The starting design was an 83-residue minibinder set against a GCN5-related N-acetyltransferase from Halorubraceae. All structures and outcomes here were computed, and none came from an assay.

Target sequence: MVFSWNVMGLGQSRAVGFEPATEFRFAEPEPTETDAEPADPSLADPDPNAAWAFWSDSDARDHLRGLALDPDESWACSALTRERLATAAAEDRLLAVTGESALGGFAVRTRVTEREGDGEPTRTATYGVAAWRDVDAAGALYDAIAADAAAADADDARVLIPETVEHVSDTGANRVPVAAEPDFVMSADLTGGDR

Starting design: HHPNERVRRAFLVFEHQDDGTLEVELFFQYEGEPDAVLVARAEIPKNPSVDMTSKAANGTLPLRIFYDADNNRVLIDAEFVPR

Predicted complex (target, then binder):
């Protein structure tokens, strides 16, 4: 399996071309009804200001080039903002978990979609933004996501994670499967030729 | 979509599908706007190409995308044609 992309253009000028921007993979936690709330302090109050501060310093943000990536969402490929986190919190779409002494991780449910099939439609809850401090926080966050997806009546959940060794390893250590192939973002500066 | 606005940057997002196709989405980030918006979407079966042409006030972006599934690669033929 190759994680790199070649960009080739027939007649493409050197000032206009697509370059690799970032790579991601979907983790696929099973929606699971757990206890109504974990009895321990692993859940955090979903404070959008704390999530923004966490995101701003995170390796997830750095790898994703600051983009909130949800390829089916019309505002995807946009910078995540404090205001968008505040909106998610107000709409009960912001999930947060504690670490030892501070916020350990957060996620945003960006959408719930339905796909037609031969039987009943399949509902998928997508968490287009997620970040965590360490493997234990990842576990708490995946548990919160599984419960949130079940509460949203989703049949499936998918979590967009950066294609890094650490994020994929933390996910695997928590027994959450990942998609077989990574996904890709390419970008082009369409005004670069005017310089 | 804002075909009457000037585009600054484009993004292509490629997502592998369970059926072996590759979903591709094209986003334009317009000048003065912080957000990119979806302007085109297609699914690319293994080994054929897909053509997409998208317009903005400052030009046209024809794309040909070939999914080389045997080598796990995408080949992109693109040329932004300024207006």
């Amino acid at each position: 399996m190759v994680f790199s992309w070649n960009v080739m253009g027939l007649g493409q000028s050197r000032a206009v071309g697509f370059e690799p921007a970032t790579e991601f993979r979907f983790a696929e936690p099973e929606p699971t009804e757990t206890d109504a709330e974990p009895a321990d302090p692993s859940l955090a109050d979903p404070d959008p200001n704390a999530a923004w501060a966490f995101w701003s310093d995170s390796d997830a943000r750095d790898h994703l080039r600051g983009l909130a990536l949800d390829p089916d969402e019309s505002w995807a490929c946009s910078a995540l903002t404090r205001e968008r986190l505040a909106t998610a919190a107000a709409e009960d779409r912001l999930l947060a978990v504690t670490g030892e002494s501070a916020l350990g991780g957060f996620a945003v449910r960006t959408r719930v979609t339905e796909r037609e099939g031969d039987g009943e439609p399949t509902r998928t809850a997508t968490y287009g933004v997620a970040a965590w401090r360490d493997v234990d926080a990842a576990g708490a966050l995946y548990d919160a996501i599984a419960a949130d997806a079940a509460a949203a009546d989703a049949d499936d959940a998918r979590v967009l994670i950066p294609e890094t060794v650490e994020h994929v390893s933390d996910t695997g250590a928590n027994r959450v499967p990942v998609a077989a192939e990574p996904d890709f973002v390419m970008s082009a500066d369409l005004t670069g030729g005017d310089r | 979509h804002h075909p009457n606005e000037r585009v600054r940057r484009a993004f292509l997002v490629f997502e592998h599908q369970d059926d072996g196709t590759l979903e591709v989405e094209l986003f334009f980030q317009y000048e003065g706007e912080p957000d990119a918006v979806l302007v085109a979407r297609a699914e690319i079966p293994k080994n054929p190409s897909v053509d997409m042409t998208s317009k903005a006030a400052n030009g046209t972006l024809p794309l040909r995308i070939f999914y080389d599934a045997d080598n796990n690669r995408v080949l992109i033929d693109a040329e932004f044609v300024p207006r």

The binder's first strand paired with the target through backbone hydrogen bonds, from target Pro182 to Leu190. Binder Ala10, Leu12 and Phe14 covered a hydrophobic patch that included target Phe18 and Met186, while binder Phe11, Val13 and Glu15 made contacts on the strand's other face. A binder loop carrying Asp35 and Ala36 rested beside target Ser78.

## Mutant 1

The binder received glycine in place of Glu15 and asparagine in place of Leu22. The glutamate had touched target Phe26 and Asp183 and formed a salt bridge with Arg158; the leucine had grazed target Trp5. The predicted outcome, against the starting design, was a large loss. No reliable pose emerged. Glycine may have cost both the salt bridge and strand stiffness, though its effect was not isolated.

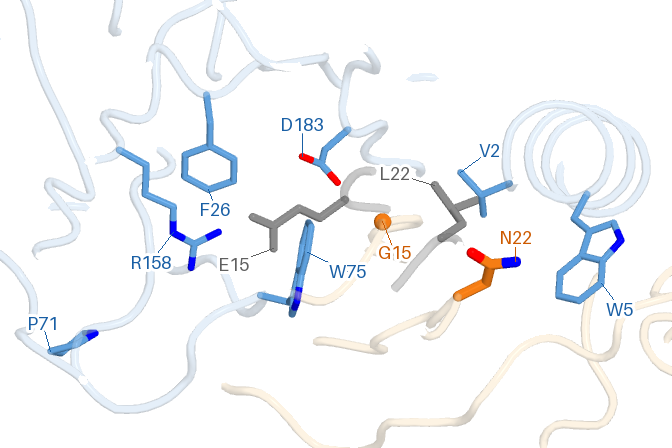
Glycine in place of Glu15 and asparagine in place of Leu22 near target Trp5 and Arg158, with old side chains gray, new ones orange and target residues blue. Dashes in these pictures mark polar contacts in a single prediction; the description keeps to bonds found in a majority of the models.

## Mutant 2

Valine went in place of Leu12, which had touched target Phe18, and methionine in place of Phe14, which had covered target Phe184 and Met186. With both present, predicted binding fell. The backbone bonds and the Phe18 contact survived, but methionine's side chain met only Met186, suggesting that aromatic packing against Phe184 had been useful.

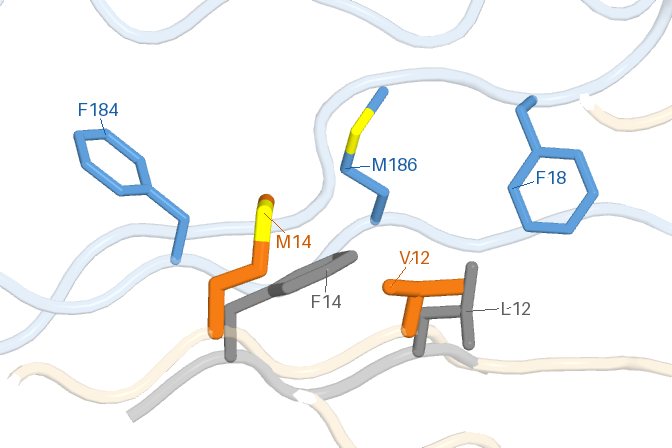
Valine in place of Leu12 and methionine in place of Phe14, with target Phe18, Phe184 and Met186.

## Mutant 3

This mutant had lysine in place of Ala10, a neighbour of target Phe18 and Leu190, and glutamine in place of Glu15, the partner of target Arg158. It was expected to come out far behind the parent sequence. Its placement was uncertain. Lysine plausibly crowded a hydrophobic site, while neutral glutamine could not keep the salt bridge.

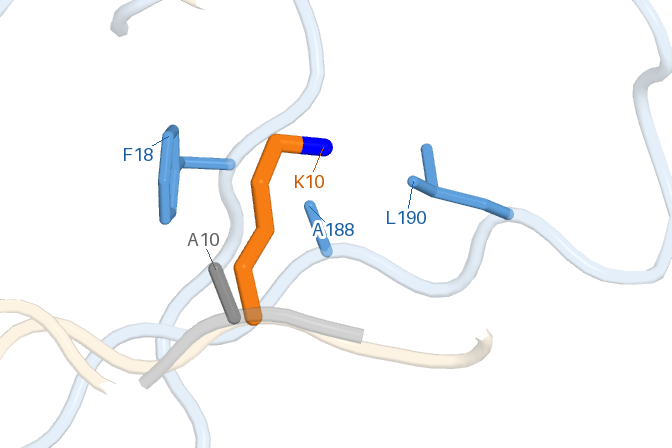
Lysine in place of Ala10, with target Phe18, Ala188 and Leu190.

## Mutant 4

Phenylalanine went in place of Glu15, beside target Arg158, and asparagine in place of Ile76, which had leaned on target Met186. Modelled affinity decreased relative to the parent sequence. In a shifted pose, the ring reached target Phe24, Pro71 and Asp183, while asparagine found no lasting partner. The new packing apparently did not repay the lost contacts.

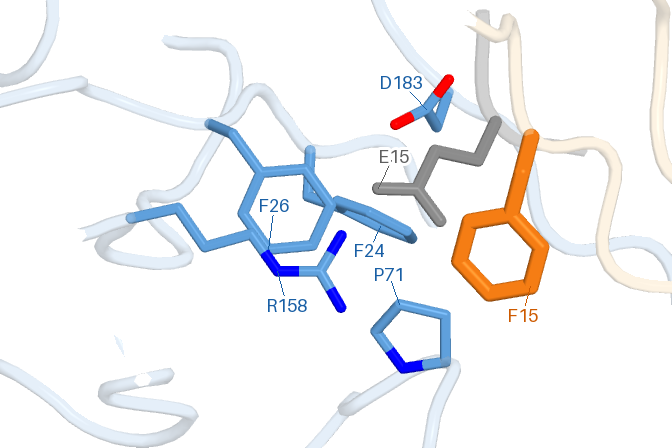
Phenylalanine in place of Glu15, with target Phe24, Pro71, Arg158 and Asp183.

## Mutant 5

The mutations were arginine in place of Leu38 and histidine in place of Arg64, neither position having held a steady target contact. This binder was a stronger predicted hit and became the parent sequence. The new arginine brushed target Pro71 and Asp72; the histidine stayed clear. Positive charge may have eased repulsion between target Asp72 and binder Glu23 and Glu25, but neither mutation was tried alone.

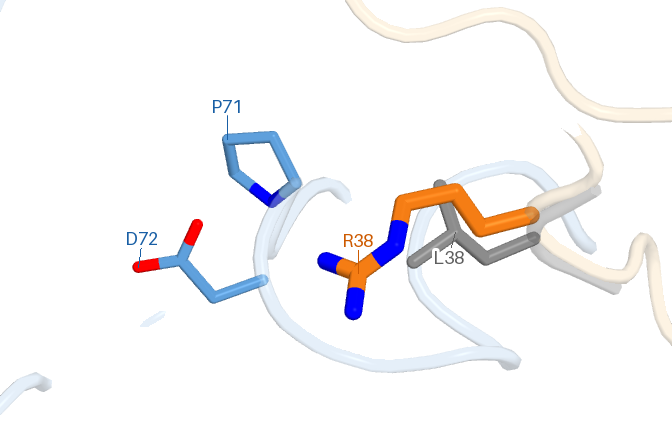
Arginine in place of Leu38, with target Pro71 and Asp72.

## Mutant 6

Tyrosine went in place of Leu61 and phenylalanine in place of Leu63. Both leucines had met target Phe18, the second only faintly. Modelling suggested poorer binding than the parent sequence. Tyrosine reached target Phe18 and Leu190, but phenylalanine made no stable contact and binder Ala78 lost Phe18. Despite some new contacts elsewhere, the larger rings perhaps fitted this patch less well.

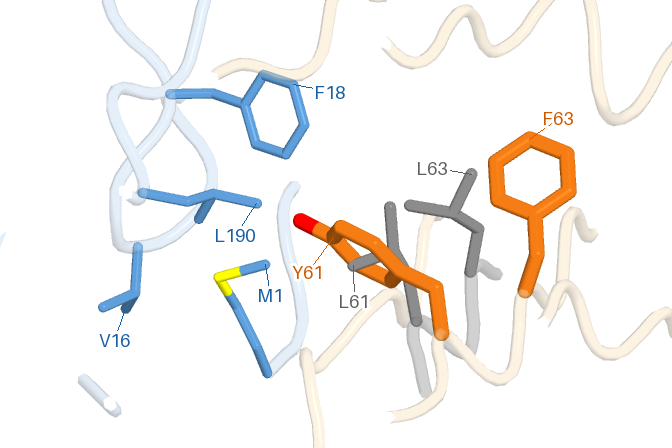
Tyrosine in place of Leu61 and phenylalanine in place of Leu63, with target Phe18 and Leu190.

## Mutant 7

The mutations were arginine in place of Glu33 and leucine in place of Pro82; neither old residue had consistently touched the target. The computed outcome was a gain, and this mutant became the parent sequence. The arginine remained free, while the leucine lay against target Gln12 and made a backbone hydrogen bond to it. As the pose moved, binder Glu79 met target Ser13, binder Ile76 gained target Phe18, and binder Leu61 traded Phe18 for target Leu190. Proline lacks a backbone NH, so replacing it may have extended strand pairing, although arginine could also have contributed.

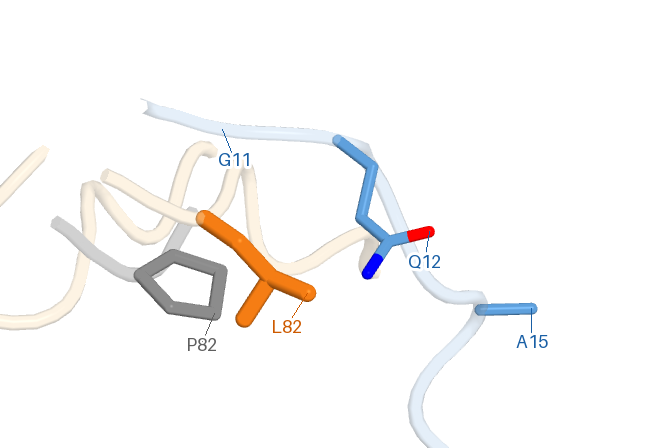
Leucine in place of Pro82, with target Gly11, Gln12 and Ala15.

## Mutant 8

Tyrosine went in place of Ala36 and aspartate in place of Glu79. The alanine had touched target Cys77 and bonded through its backbone to Ser78; the glutamate had hydrogen-bonded to target Ser13. With these changes, predicted binding fell steeply. No dependable pose was found. Tyrosine may have been too bulky for the loop, or aspartate too short to reach.

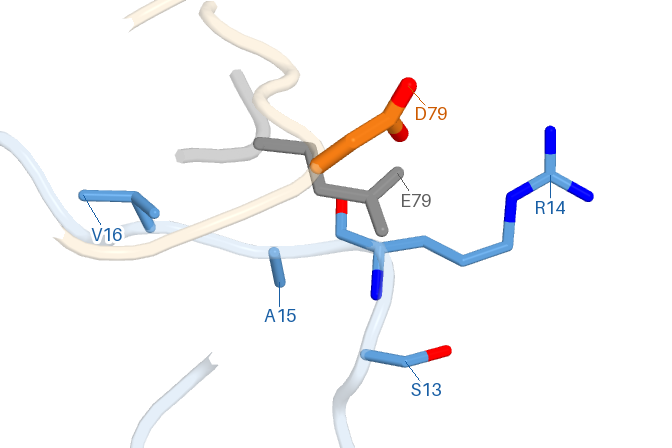
Aspartate in place of Glu79, with target Ser13 through Val16.

## Mutant 9

This mutant carried alanine in place of Val7, which had rested on target Leu190, and isoleucine in place of Val37, which had grazed target Ser74. It was expected to finish far behind the parent sequence. Isoleucine kept the glancing contact, but alanine scarcely reached Leu190, and binder Leu61 lost it too. Thinner hydrophobic cover was a possible cause, though the contacts hardly explained so large a drop.

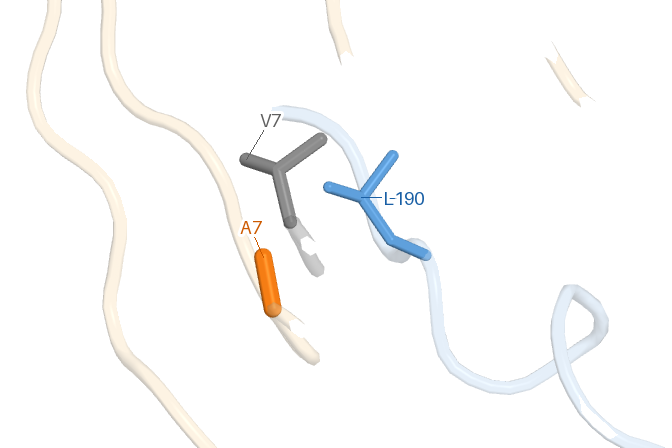
Alanine in place of Val7, with target Leu190.

## Mutant 10

Valine went in place of Glu25, which had touched target Pro71, and methionine in place of Glu79, the hydrogen-bond partner of target Ser13. Computed affinity decreased greatly relative to the parent sequence. The binder shifted, neither new side chain held the target, and binder His16 lost its bond to target Pro182. The glutamates may have helped position the sheet.

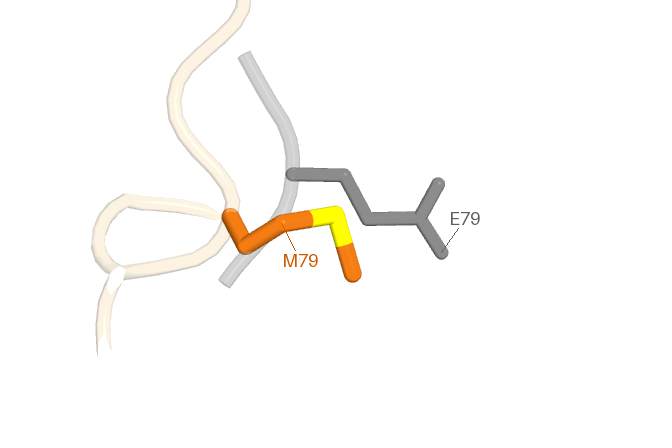
Methionine in place of Glu79, with the old binder overlaid on the new pose and no target residue near enough to draw.

## Mutant 11

Proline went in place of both Arg6, which had no steady partner, and Ala36, beside target Cys77 and Ser78. This binder was a much weaker predicted hit than the parent sequence. In an altered pose, binder Pro36 touched both target residues but lacked the backbone bond to Ser78, probably because proline cannot donate one.

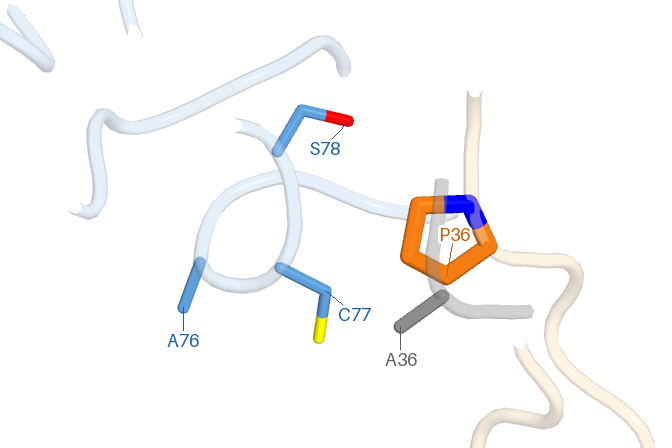
Proline in place of Ala36, with target Ala76, Cys77 and Ser78.

## Mutant 12

Proline in place of Ala36, the partner of target Ser78, came here with alanine in place of Leu63, which in this parent lay against target Phe18. The calculation suggested far poorer binding. Again the pose moved and the bond to Ser78 vanished, and the new alanine fell short of Phe18. The repetition cast suspicion on proline without isolating it.

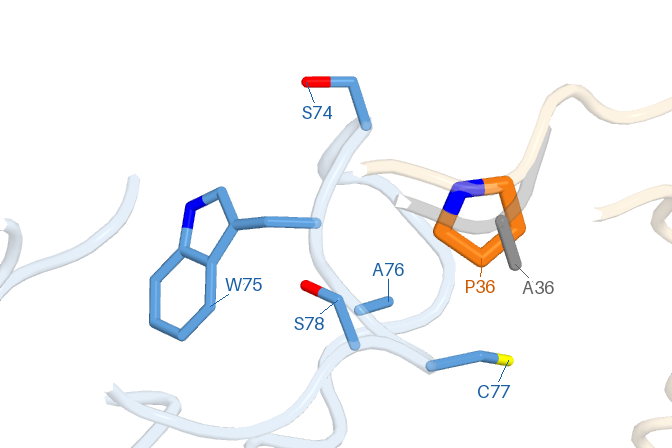
Proline in place of Ala36, with target Ser74 through Ser78.

## Mutant 13

Methionine went in place of Glu15, which had paired with target Arg158 near the acidic Asp72 and Asp183, and phenylalanine in place of the unengaged Arg83. Against the parent sequence, the predicted outcome was a loss. Methionine settled against target Phe24, Trp75 and Asp183, while phenylalanine remained free. The salt bridge seemed worth keeping despite the like charges nearby.

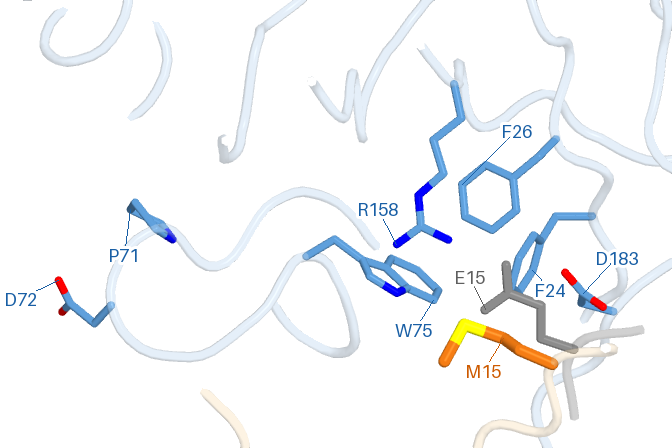
Methionine in place of Glu15, with target Phe24, Trp75, Arg158 and Asp183.

## Mutant 14

Lysine went in place of Leu12, on target Phe18, and arginine in place of His16, which had touched target Glu181 and hydrogen-bonded to Pro182 and Asp183. With this pair, modelled binding fell sharply. No trustworthy pose resulted, but burying lysine's charge in the hydrophobic patch was a plausible penalty.

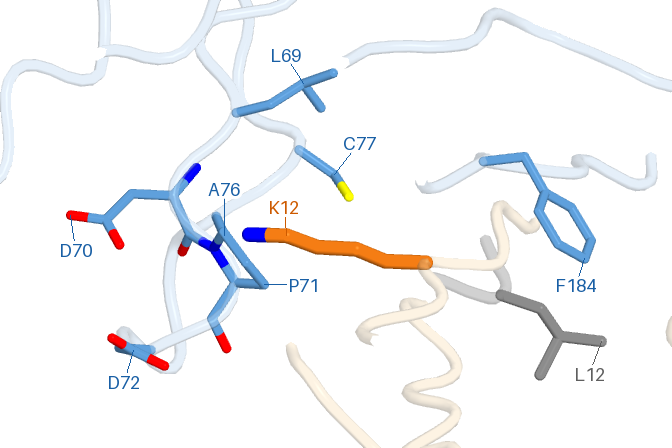
Lysine in place of Leu12, with the mutant overlaid on the earlier design's pose and target Pro71, Asp72, Cys77 and Phe184 drawn.

## Mutant 15

Arginine went in place of Phe11, which had nestled among target Leu67, Cys77, Val185 and Ser187, and methionine in place of Leu63, on target Phe18. The mutant was expected to trail the parent sequence by a wide margin. Neither new residue held a contact, the pose changed, and binder Asp35 and Ala36 lost contacts with target Ser78. The ring's largely nonpolar site probably suited a charge poorly.

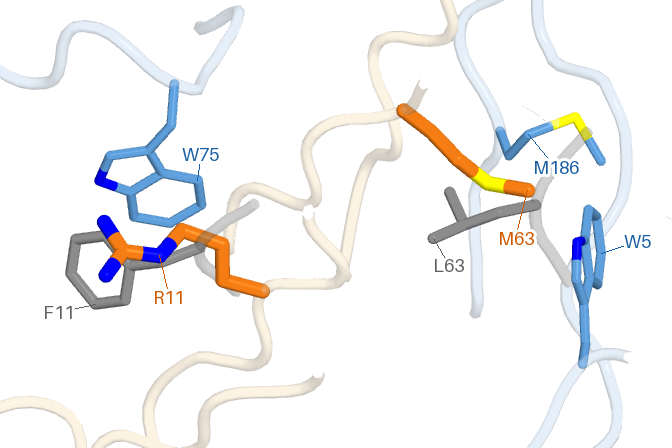
Arginine in place of Phe11 and methionine in place of Leu63, with the old binder overlaid on the new pose and target Trp5, Trp75 and Met186 drawn.

## What the predictions favored

Mutant 7 was the best predicted design, carrying arginine in place of Glu33 and of Leu38, histidine in place of Arg64, and leucine in place of Pro82.

Final design: HHPNERVRRAFLVFEHQDDGTLEVELFFQYEGRPDAVRVARAEIPKNPSVDMTSKAANGTLPLHIFYDADNNRVLIDAEFVLR

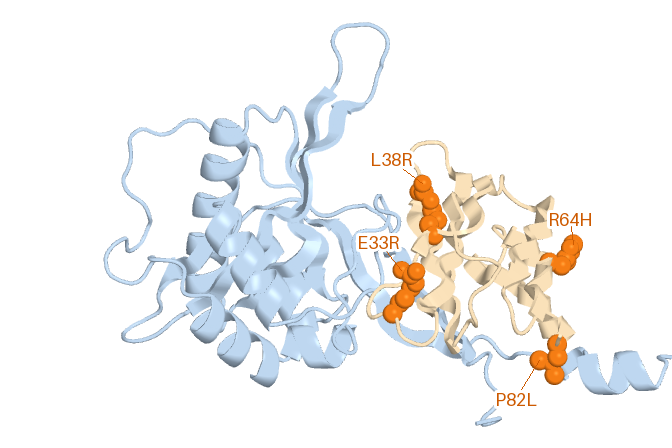
The final complex, with the target pale blue, the binder pale orange and side chains that differ from the start as orange spheres.

The confidently modelled interface used two paired strands. Binder Arg8, Ala10, Leu12 and Phe14 made backbone bonds to target Leu190, Ala188, Met186 and Phe184, while binder Ala78, Phe80 and Leu82 did likewise with target Val16, Arg14 and Gln12.

Because mutations came in pairs, preferences at single positions remained inferences. On the binder, the predictions favored small residues at 10 and 36, phenylalanines at 11 and 14, and branched aliphatic side chains at 7, 12, 61, 63 and 76 over target Phe18, Met186 and Leu190. They also favored binder Glu15 for target Arg158, binder His16 and Glu79 for hydrogen bonding, and a positive charge near target Asp72. The changes to avoid on the binder were charges at 10, 11 or 12, larger rings at 61 and 63, trimmed hydrophobic side chains, and proline at 36 or 82, where the backbone could otherwise bond to the target.